Scientist: The target is the bacterial tRNA (N6-threonylcarbamoyladenosine(37)-N6)-methyltransferase TrmO.

Target sequence: MFDVYPIGYVRKLDESRSEIELLPRFSEALKGVDRMEHLLILFWMHRFTPSHRRMMQVHPRGDTTREKLGVFALRSPMRPNPIGVTRVKLIEVRGNRLLVEGLDALDGSPVIDIKSG

Starting minibinder: GSEFVELLKELREAVEKGITPPVKRVKDENGRPILKVTFSDGTIRRVSYSNPNLATLLLQIMGSKPGDDEDYYADPEVALEFLNEIIEEASQ

A model of the two together, with the target as the first chain:
């Protein structure tokens, strides 16, 4: 079976800044990250339920006068895997904690991956 | 506070009519983040908020990301579910 698991969690600090705390087992993966100006943060939008995740077609922009399209043709959060992807500015790396700007993830959101941005 | 709840109720009315106006997070003249909504009749609301997490949830449902002009939206029924939850929480 296929598994995806969190590597860390989001703590929302204010309107623009968030902290990502990695689980200690992944801290070695941060080597070199402090040199990056930006990162791509992949996070799970954990508020959406299994029924939302079964929605395969939705009205574009929620406009019921328009024909439904498949969710892969849209950026709707209604989709099998509600993964958010956001390019953020890296402010600081302290141990297993990343201070970033521009992350549009909810407080407590699981982070599933980080890539150079 | 109460301006945010009033905006949410206006958004709910629009969604109930099948119209989902885009919600954007922008900066005001002092650099503070605010929500901007342009309704289909051309009315523009610019509203401050005090709870960033609730604003983020609203934006995940009906908004666009900073620097991205593409709209994001949930299904209208899902949008109504979350709007009701956000209104209830923001109203304390």
């Amino acid at each position: 079976m296929f598994d995806v698991y969190p590597i860390g969690y989001v703590r929302k600090l204010d309107e623009s800044r968030s902290e990502i705390e990695l689980l200690p087992r992944f801290s070695e993966a941060l080597k070199g990250v402090d040199r990056m100006e930006h990162l791509l943060i992949l996070f799970w939008m954990h508020r959406f339920t299994p029924s939302h995740r079964r929605m395969m077609q939705v009205h574009p922009r929620g406009d019921t006068t328009r024909e439904k399209l498949g969710v892969f043709a849209l950026r709707s959060p209604m989709r099998p895997n509600p993964i958010g992807v956001t390019r953020v500015k890296l402010i600081e790396v302290r141990g297993n904690r990343l201070l970033v700007e521009g992350l549009d993830a909810l407080d407590g959101s699981p982070v599933i991956d980080i890539k150079s941005g | 506070g109460s301006e945010f709840v009033e905006l949410l109720k206006e958004l709910r009315e629009a969604v109930e009519k099948g119209i989902t106006p885009p919600v954007k997070r922008v900066k005001d003249e002092n650099g503070r983040p605010i929500l901007k909504v342009t309704f289909s009749d051309g009315t523009i609301r610019r509203v401050s908020y005090s709870n960033p997490n609730l604003a983020t949830l609203l934006l995940q449902i009906m908004g666009s990301k900073p620097g991205d002009d593409e709209d994001y939206y949930a299904d209208p029924e899902v949008a109504l579910e979350f709007l009701n939850e956000i209104i209830e929480e923001a109203s304390q």

Colleague: All structures and binding effects here are model predictions, and experiments might show something different.

Scientist: The first mutant changes binder P to K at position 22 and E to D at 70. Both sit in loops, P22 grazing target R61 and E70 grazing target R75. What happens?

Colleague: The pair is predicted to be neutral, so the starting design remains the incumbent, our best so far. K22 rests against target R61, where like charges may offset the added contact. D70 stays at the fringe.

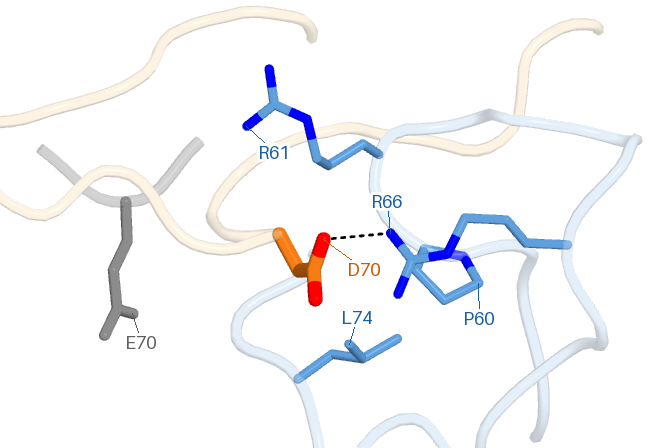
E to D at 70 near target P60, R61, R66 and L74, with the old binder overlaid on the new pose; in close-ups, old side chains are gray, new ones orange and target residues blue. Dashes in these pictures mark polar contacts in a single prediction; the text goes by what most predictions agree on, which may be fewer bonds.

Scientist: What about P to W at strand position 33, with D to E at loop position 75? P33 touches target E15, and D75 lies against target M55.

Colleague: That is a predicted gain, and it becomes the incumbent. W33 covers target E15 and S16. E75, one carbon longer, reaches target V58 and H59, hydrogen bonding to the histidine's side chain and backbone. Extra reach could be helping at either site.

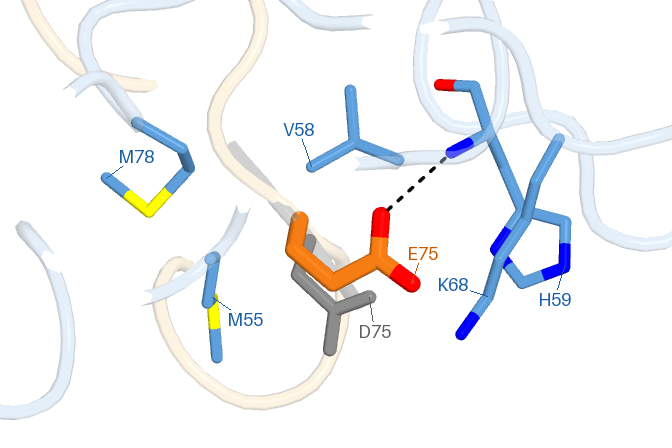
D to E at 75, with target M55, V58, H59, K68 and M78.

Scientist: Now take W to R at 33 and F to Q at 82. W33 meets target E15 and S16, while F82, in the third helix, sits against target R47, F48 and H52.

Colleague: The predicted loss is large. R33 keeps the same neighbours, but Q82 only brushes target R47 and H52 and leaves F48. Losing that aromatic packing is a plausible cause, though the tryptophan goes at the same time.

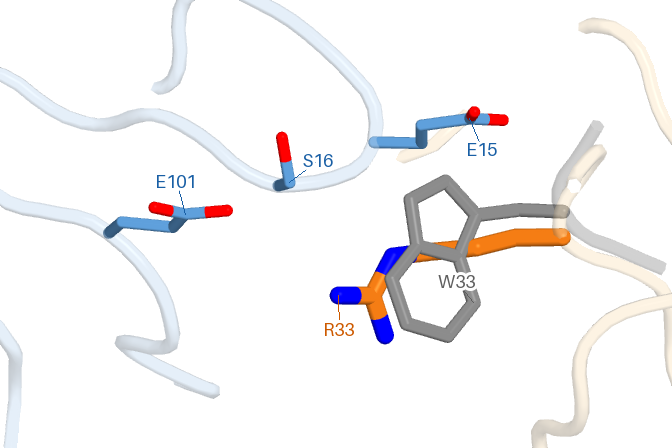
W to R at 33, with target E15, S16 and E101.

Scientist: Suppose we change R to W at strand position 25 and Y to H at loop position 73. R25 hydrogen bonds to the backbone of target E15. Y73 leans on target R61 and has a backbone bond to target S76.

Colleague: This is predicted to strengthen binding, and both mutations carry forward. W25 spreads over target G102, L103 and D104, while H73 keeps the old contacts and adds a hydrogen bond to the R61 backbone. Binder W33 also picks up a bond to target E101. The broader coverage and new bonds may all contribute.

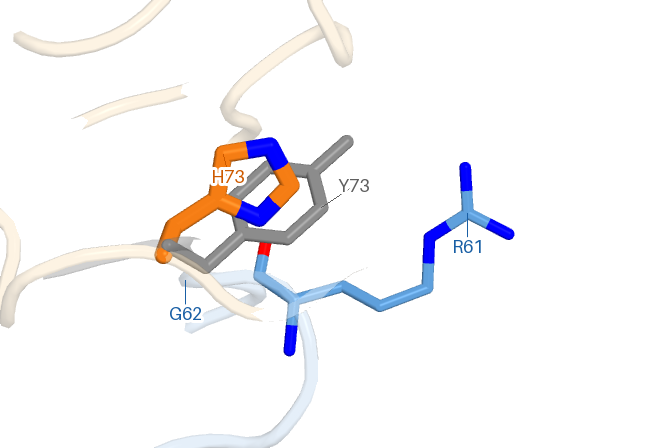
Y to H at 73, with target R61 and G62.

Scientist: How about P to L at 22 and N to W at 53? P22 skims target R61. N53, in the second helix, touches target L106 and bonds to the backbone of D107.

Colleague: The prediction is essentially unchanged, so the incumbent stays. L22 remains peripheral. W53 gives up the hydrogen bond but lies against target K12 and D107, perhaps an even trade.

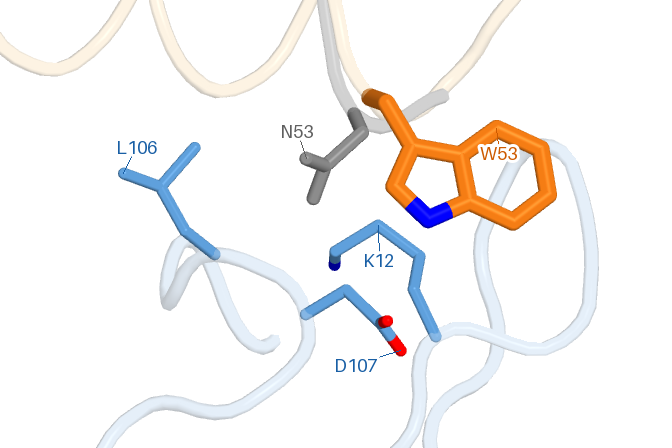
N to W at 53, with target K12, L106 and D107.

Scientist: And W to V at 33 with F to M at 82? W33 now contacts target S16, E101 and G102, and F82 still meets target R47, F48 and H52.

Colleague: Together they are predicted to be deleterious. V33 touches target E15 and S16 but loses E101, including the hydrogen bond. M82 retains only target F48. Both replacements are hydrophobic, which suggests that greasiness alone cannot stand in for these rings.

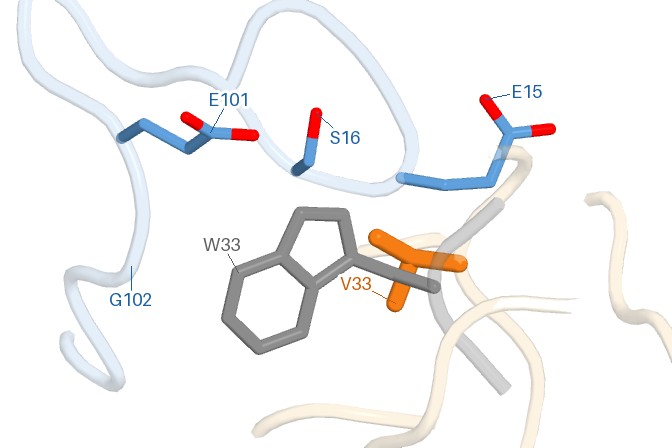
W to V at 33, with target E15, S16, E101 and G102.

Scientist: Another mutant pairs W to S at 33 with Q to F at 60. W33 has its bond to target E101. Q60, in the second helix, contacts target M45, F48 and L106 and bonds to the backbone of D104.

Colleague: Predicted binding weakens sharply. S33 touches only target E15. F60 keeps the hydrophobic neighbours, but its ring cannot make the glutamine's hydrogen bond. Either missing polar anchor could matter, as could the lost tryptophan surface.

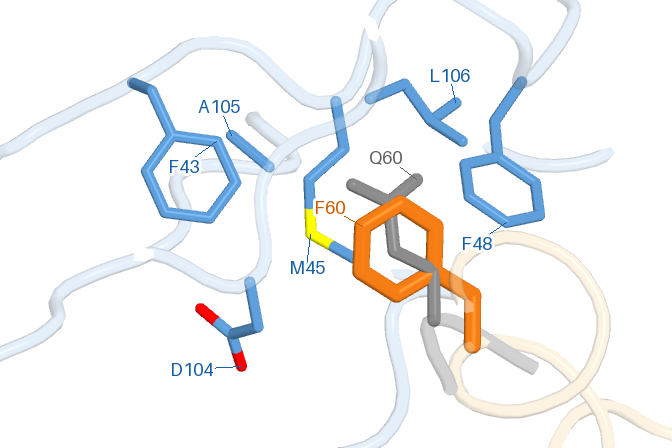
Q to F at 60, with target F43, M45, F48, D104, A105 and L106.

Scientist: What of T to L at loop position 20, with E back to D at 75? T20 bonds to the backbone of target G62. E75 contacts target M55, V58 and H59, with hydrogen bonds to H59.

Colleague: They are predicted to be neutral, and neither is kept. L20 still touches target G62, without the bond, and D75 settles against target M55 and M78. So the H59 bonds appear dispensable here, at least with an acidic residue at 75 and leucine at 20.

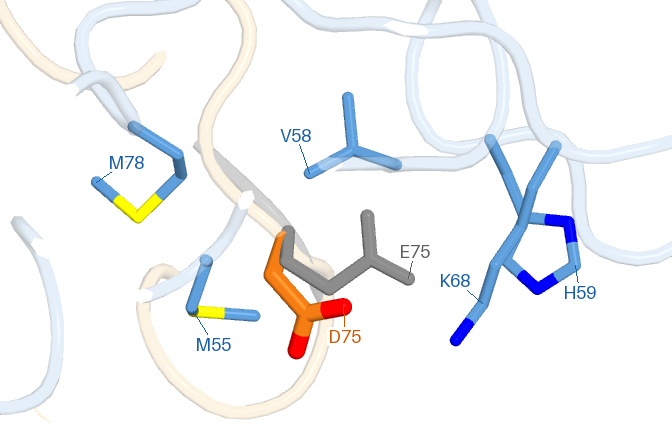
E to D at 75, with target M55, V58, H59, K68 and M78.

Scientist: Consider A to I at loop position 74 and V to F at 78, in the third helix. A74 touches target M78, and V78 sits among target H52, M55 and M78.

Colleague: There is no real predicted gain or loss, leaving the incumbent in place. Both larger side chains keep the same partners. The area seems to accommodate bulk without rewarding it.

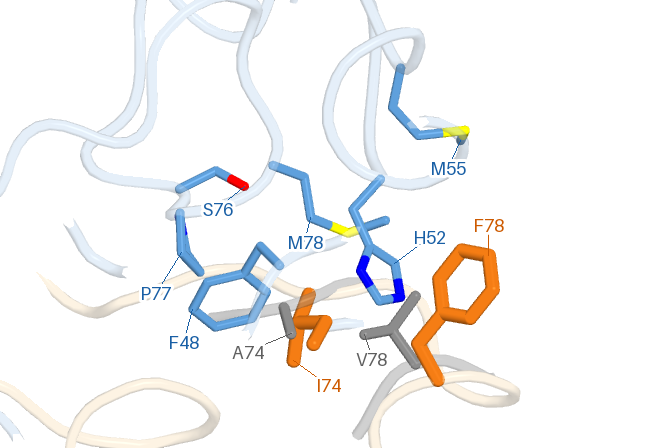
V to F at 78 and A to I at 74, with target F48, H52, M55, S76, P77 and M78.

Scientist: Then A to F at 74, plus E to K at 81 in the third helix? A74 rests on target M78, while E81 hardly reaches target H52.

Colleague: This comes out neutral in the predictions and is not adopted. F74 turns to target R61 and G62, and K81 has no stable partner. The charge reversal is probably tolerated because E81 contributes little.

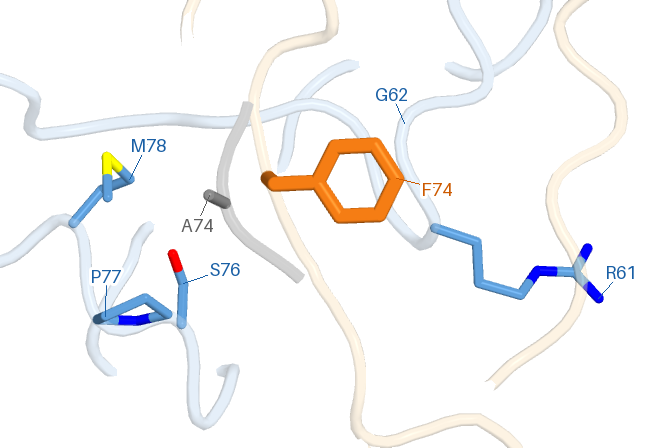
A to F at 74, with target R61, G62, S76, P77 and M78.

Scientist: What if we change T to A at 20 and E to R at 70? T20 has its bond to target G62, and E70 has no lasting contact with the target.

Colleague: The mutant is predicted to be beneficial and takes over as incumbent. A20 loses the bond and merely grazes target R61. R70 makes a backbone hydrogen bond to R61 and lies along target R75, despite their like charges. Binder K65 also gains a salt bridge to target D104. A better seated loop might explain the gain, but neither mutation can be credited separately.

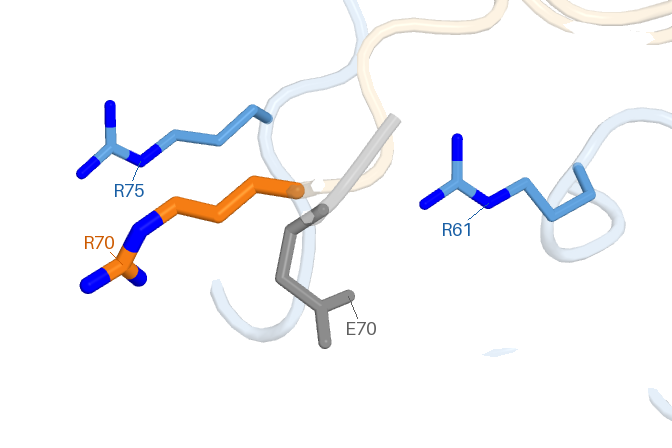
E to R at 70, with target R61 and R75.

Scientist: Now L to A at 57, in the second helix, and E to L at 75. L57 contacts target R47 and L106. E75 lies against target M55, V58, H59 and M78, bonding to H59.

Colleague: That brings a large predicted loss. A57 scarcely reaches either partner. L75 keeps most of the packing but loses the charge and hydrogen bonds, and binder D69 and R70 lose their backbone bonds to target R61. A gap at 57 and a disturbed loop are both plausible causes.

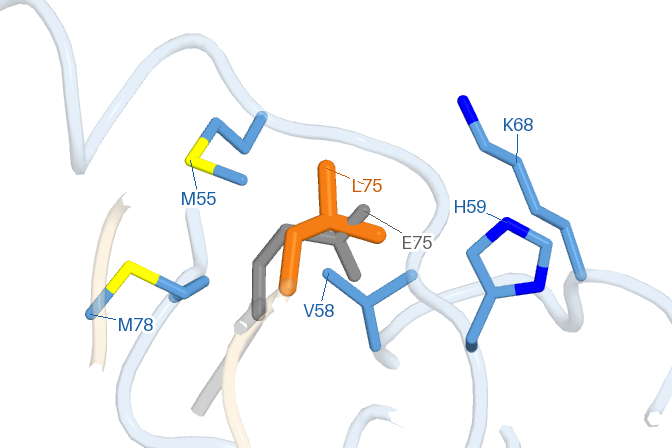
E to L at 75, with target M55, V58, H59, K68 and M78.

Scientist: How do R to Y at 70 and F to W at 82 fare? R70 engages target R61 and R75, and F82 contacts target R47, F48 and H52.

Colleague: They are predicted to weaken binding. Y70 stays against target R75, but its backbone bond to R61 is gone, as are the R61 bonds of binder D69 and D71. W82 loses target H52. The loop may be loosening, or the larger ring may fit less well.

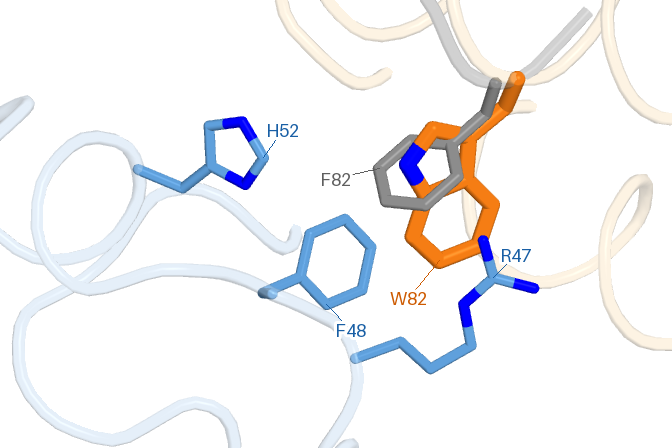
F to W at 82, with target R47, F48 and H52.

Scientist: Take L to F at 57 with D to E at loop position 71. L57 touches target R47 and L106. D71 nestles against target P60, R61 and L74 and hydrogen bonds to the backbones of R61, R75 and S76.

Colleague: The combination is predicted to be deleterious. F57 keeps the same partners. E71 forms a salt bridge with target R61 but gives up the backbone bonds. I infer that the shorter aspartate fits this loop better, although F57 could share the blame.

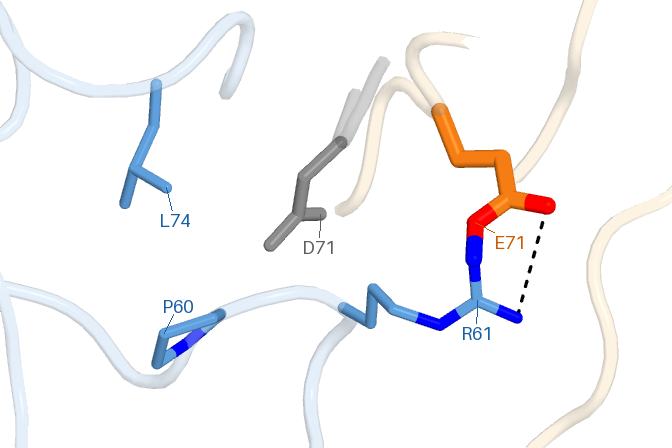
D to E at 71, with target P60, R61 and L74.

Scientist: What about G to S at loop position 18 and E to F at 75? G18 skirts target G62, D63 and T64, while E75 has its packing around target H59 and its bonds to it.

Colleague: A steep loss is predicted. S18 stays just as marginal. F75 contacts target M55, V58, H59 and K68 without hydrogen bonding, and binder D69 loses its bond to target R61. Since aspartate is tolerated at 75, the trouble may be replacing an acid with a bulky hydrophobe.

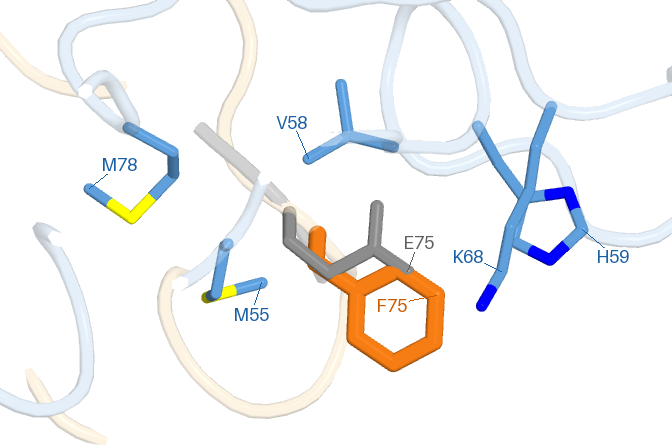
E to F at 75, with target M55, V58, H59, K68 and M78.

Scientist: And A to E at 74 alongside E to F at 75? A74 now touches target P77, and E75 contacts target M55, V58, H59 and M78.

Colleague: It is predicted to be strongly deleterious. E74 meets target P60, L74 and S76, while F75 moves to target R61 and G62. Binder D69 and R70 lose their bonds to R61. The loop appears to shift, and an acid next door does not seem to replace the one at 75.

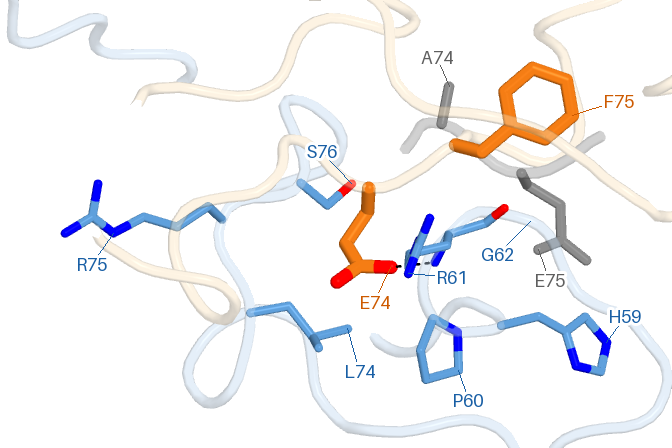
E to F at 75 and A to E at 74, with the old binder overlaid on the new pose, near target H59, P60, R61, G62, L74, R75 and S76.

Scientist: Which design comes out best overall?

Colleague: The incumbent carrying A20, W25, W33, R70, H73 and E75. It is predicted to bind far better than the starting design, with a confidently modelled interface.

Its sequence is: GSEFVELLKELREAVEKGIAPPVKWVKDENGRWILKVTFSDGTIRRVSYSNPNLATLLLQIMGSKPGDDRDYHAEPEVALEFLNEIIEEASQ

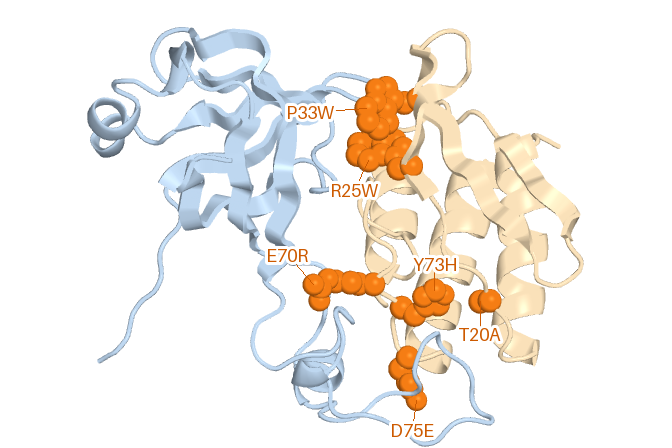
The final complex, with the target pale blue, the binder pale orange and side chains that differ from the start as orange spheres.

Scientist: So what does this target want from a binder?

Colleague: Mutations come in pairs, so individual preferences are inferences. The predictions favor tryptophans at binder positions 25 and 33, covering target S16 and the stretch from E101 to D104. In the second helix, they favor leucine at 57 against target R47 and L106, and glutamine at 60 to combine packing with a bond to the D104 backbone. In the third, phenylalanine at 82 suits target R47, F48 and H52.

In the binder loop between those helices, they favor hydrogen bonds to the backbone around target R61, R75 and S76, with arginine at 70, a short aspartate at 71 and histidine at 73. Position 75 does best with an acid, and glutamate there reaches target H59.

Binder positions 22, 53, 74, 78 and 81 look more forgiving. The predictions argue against replacing the rings at 33 and 82, resizing L57, lengthening D71 or putting a hydrophobic side chain at 75.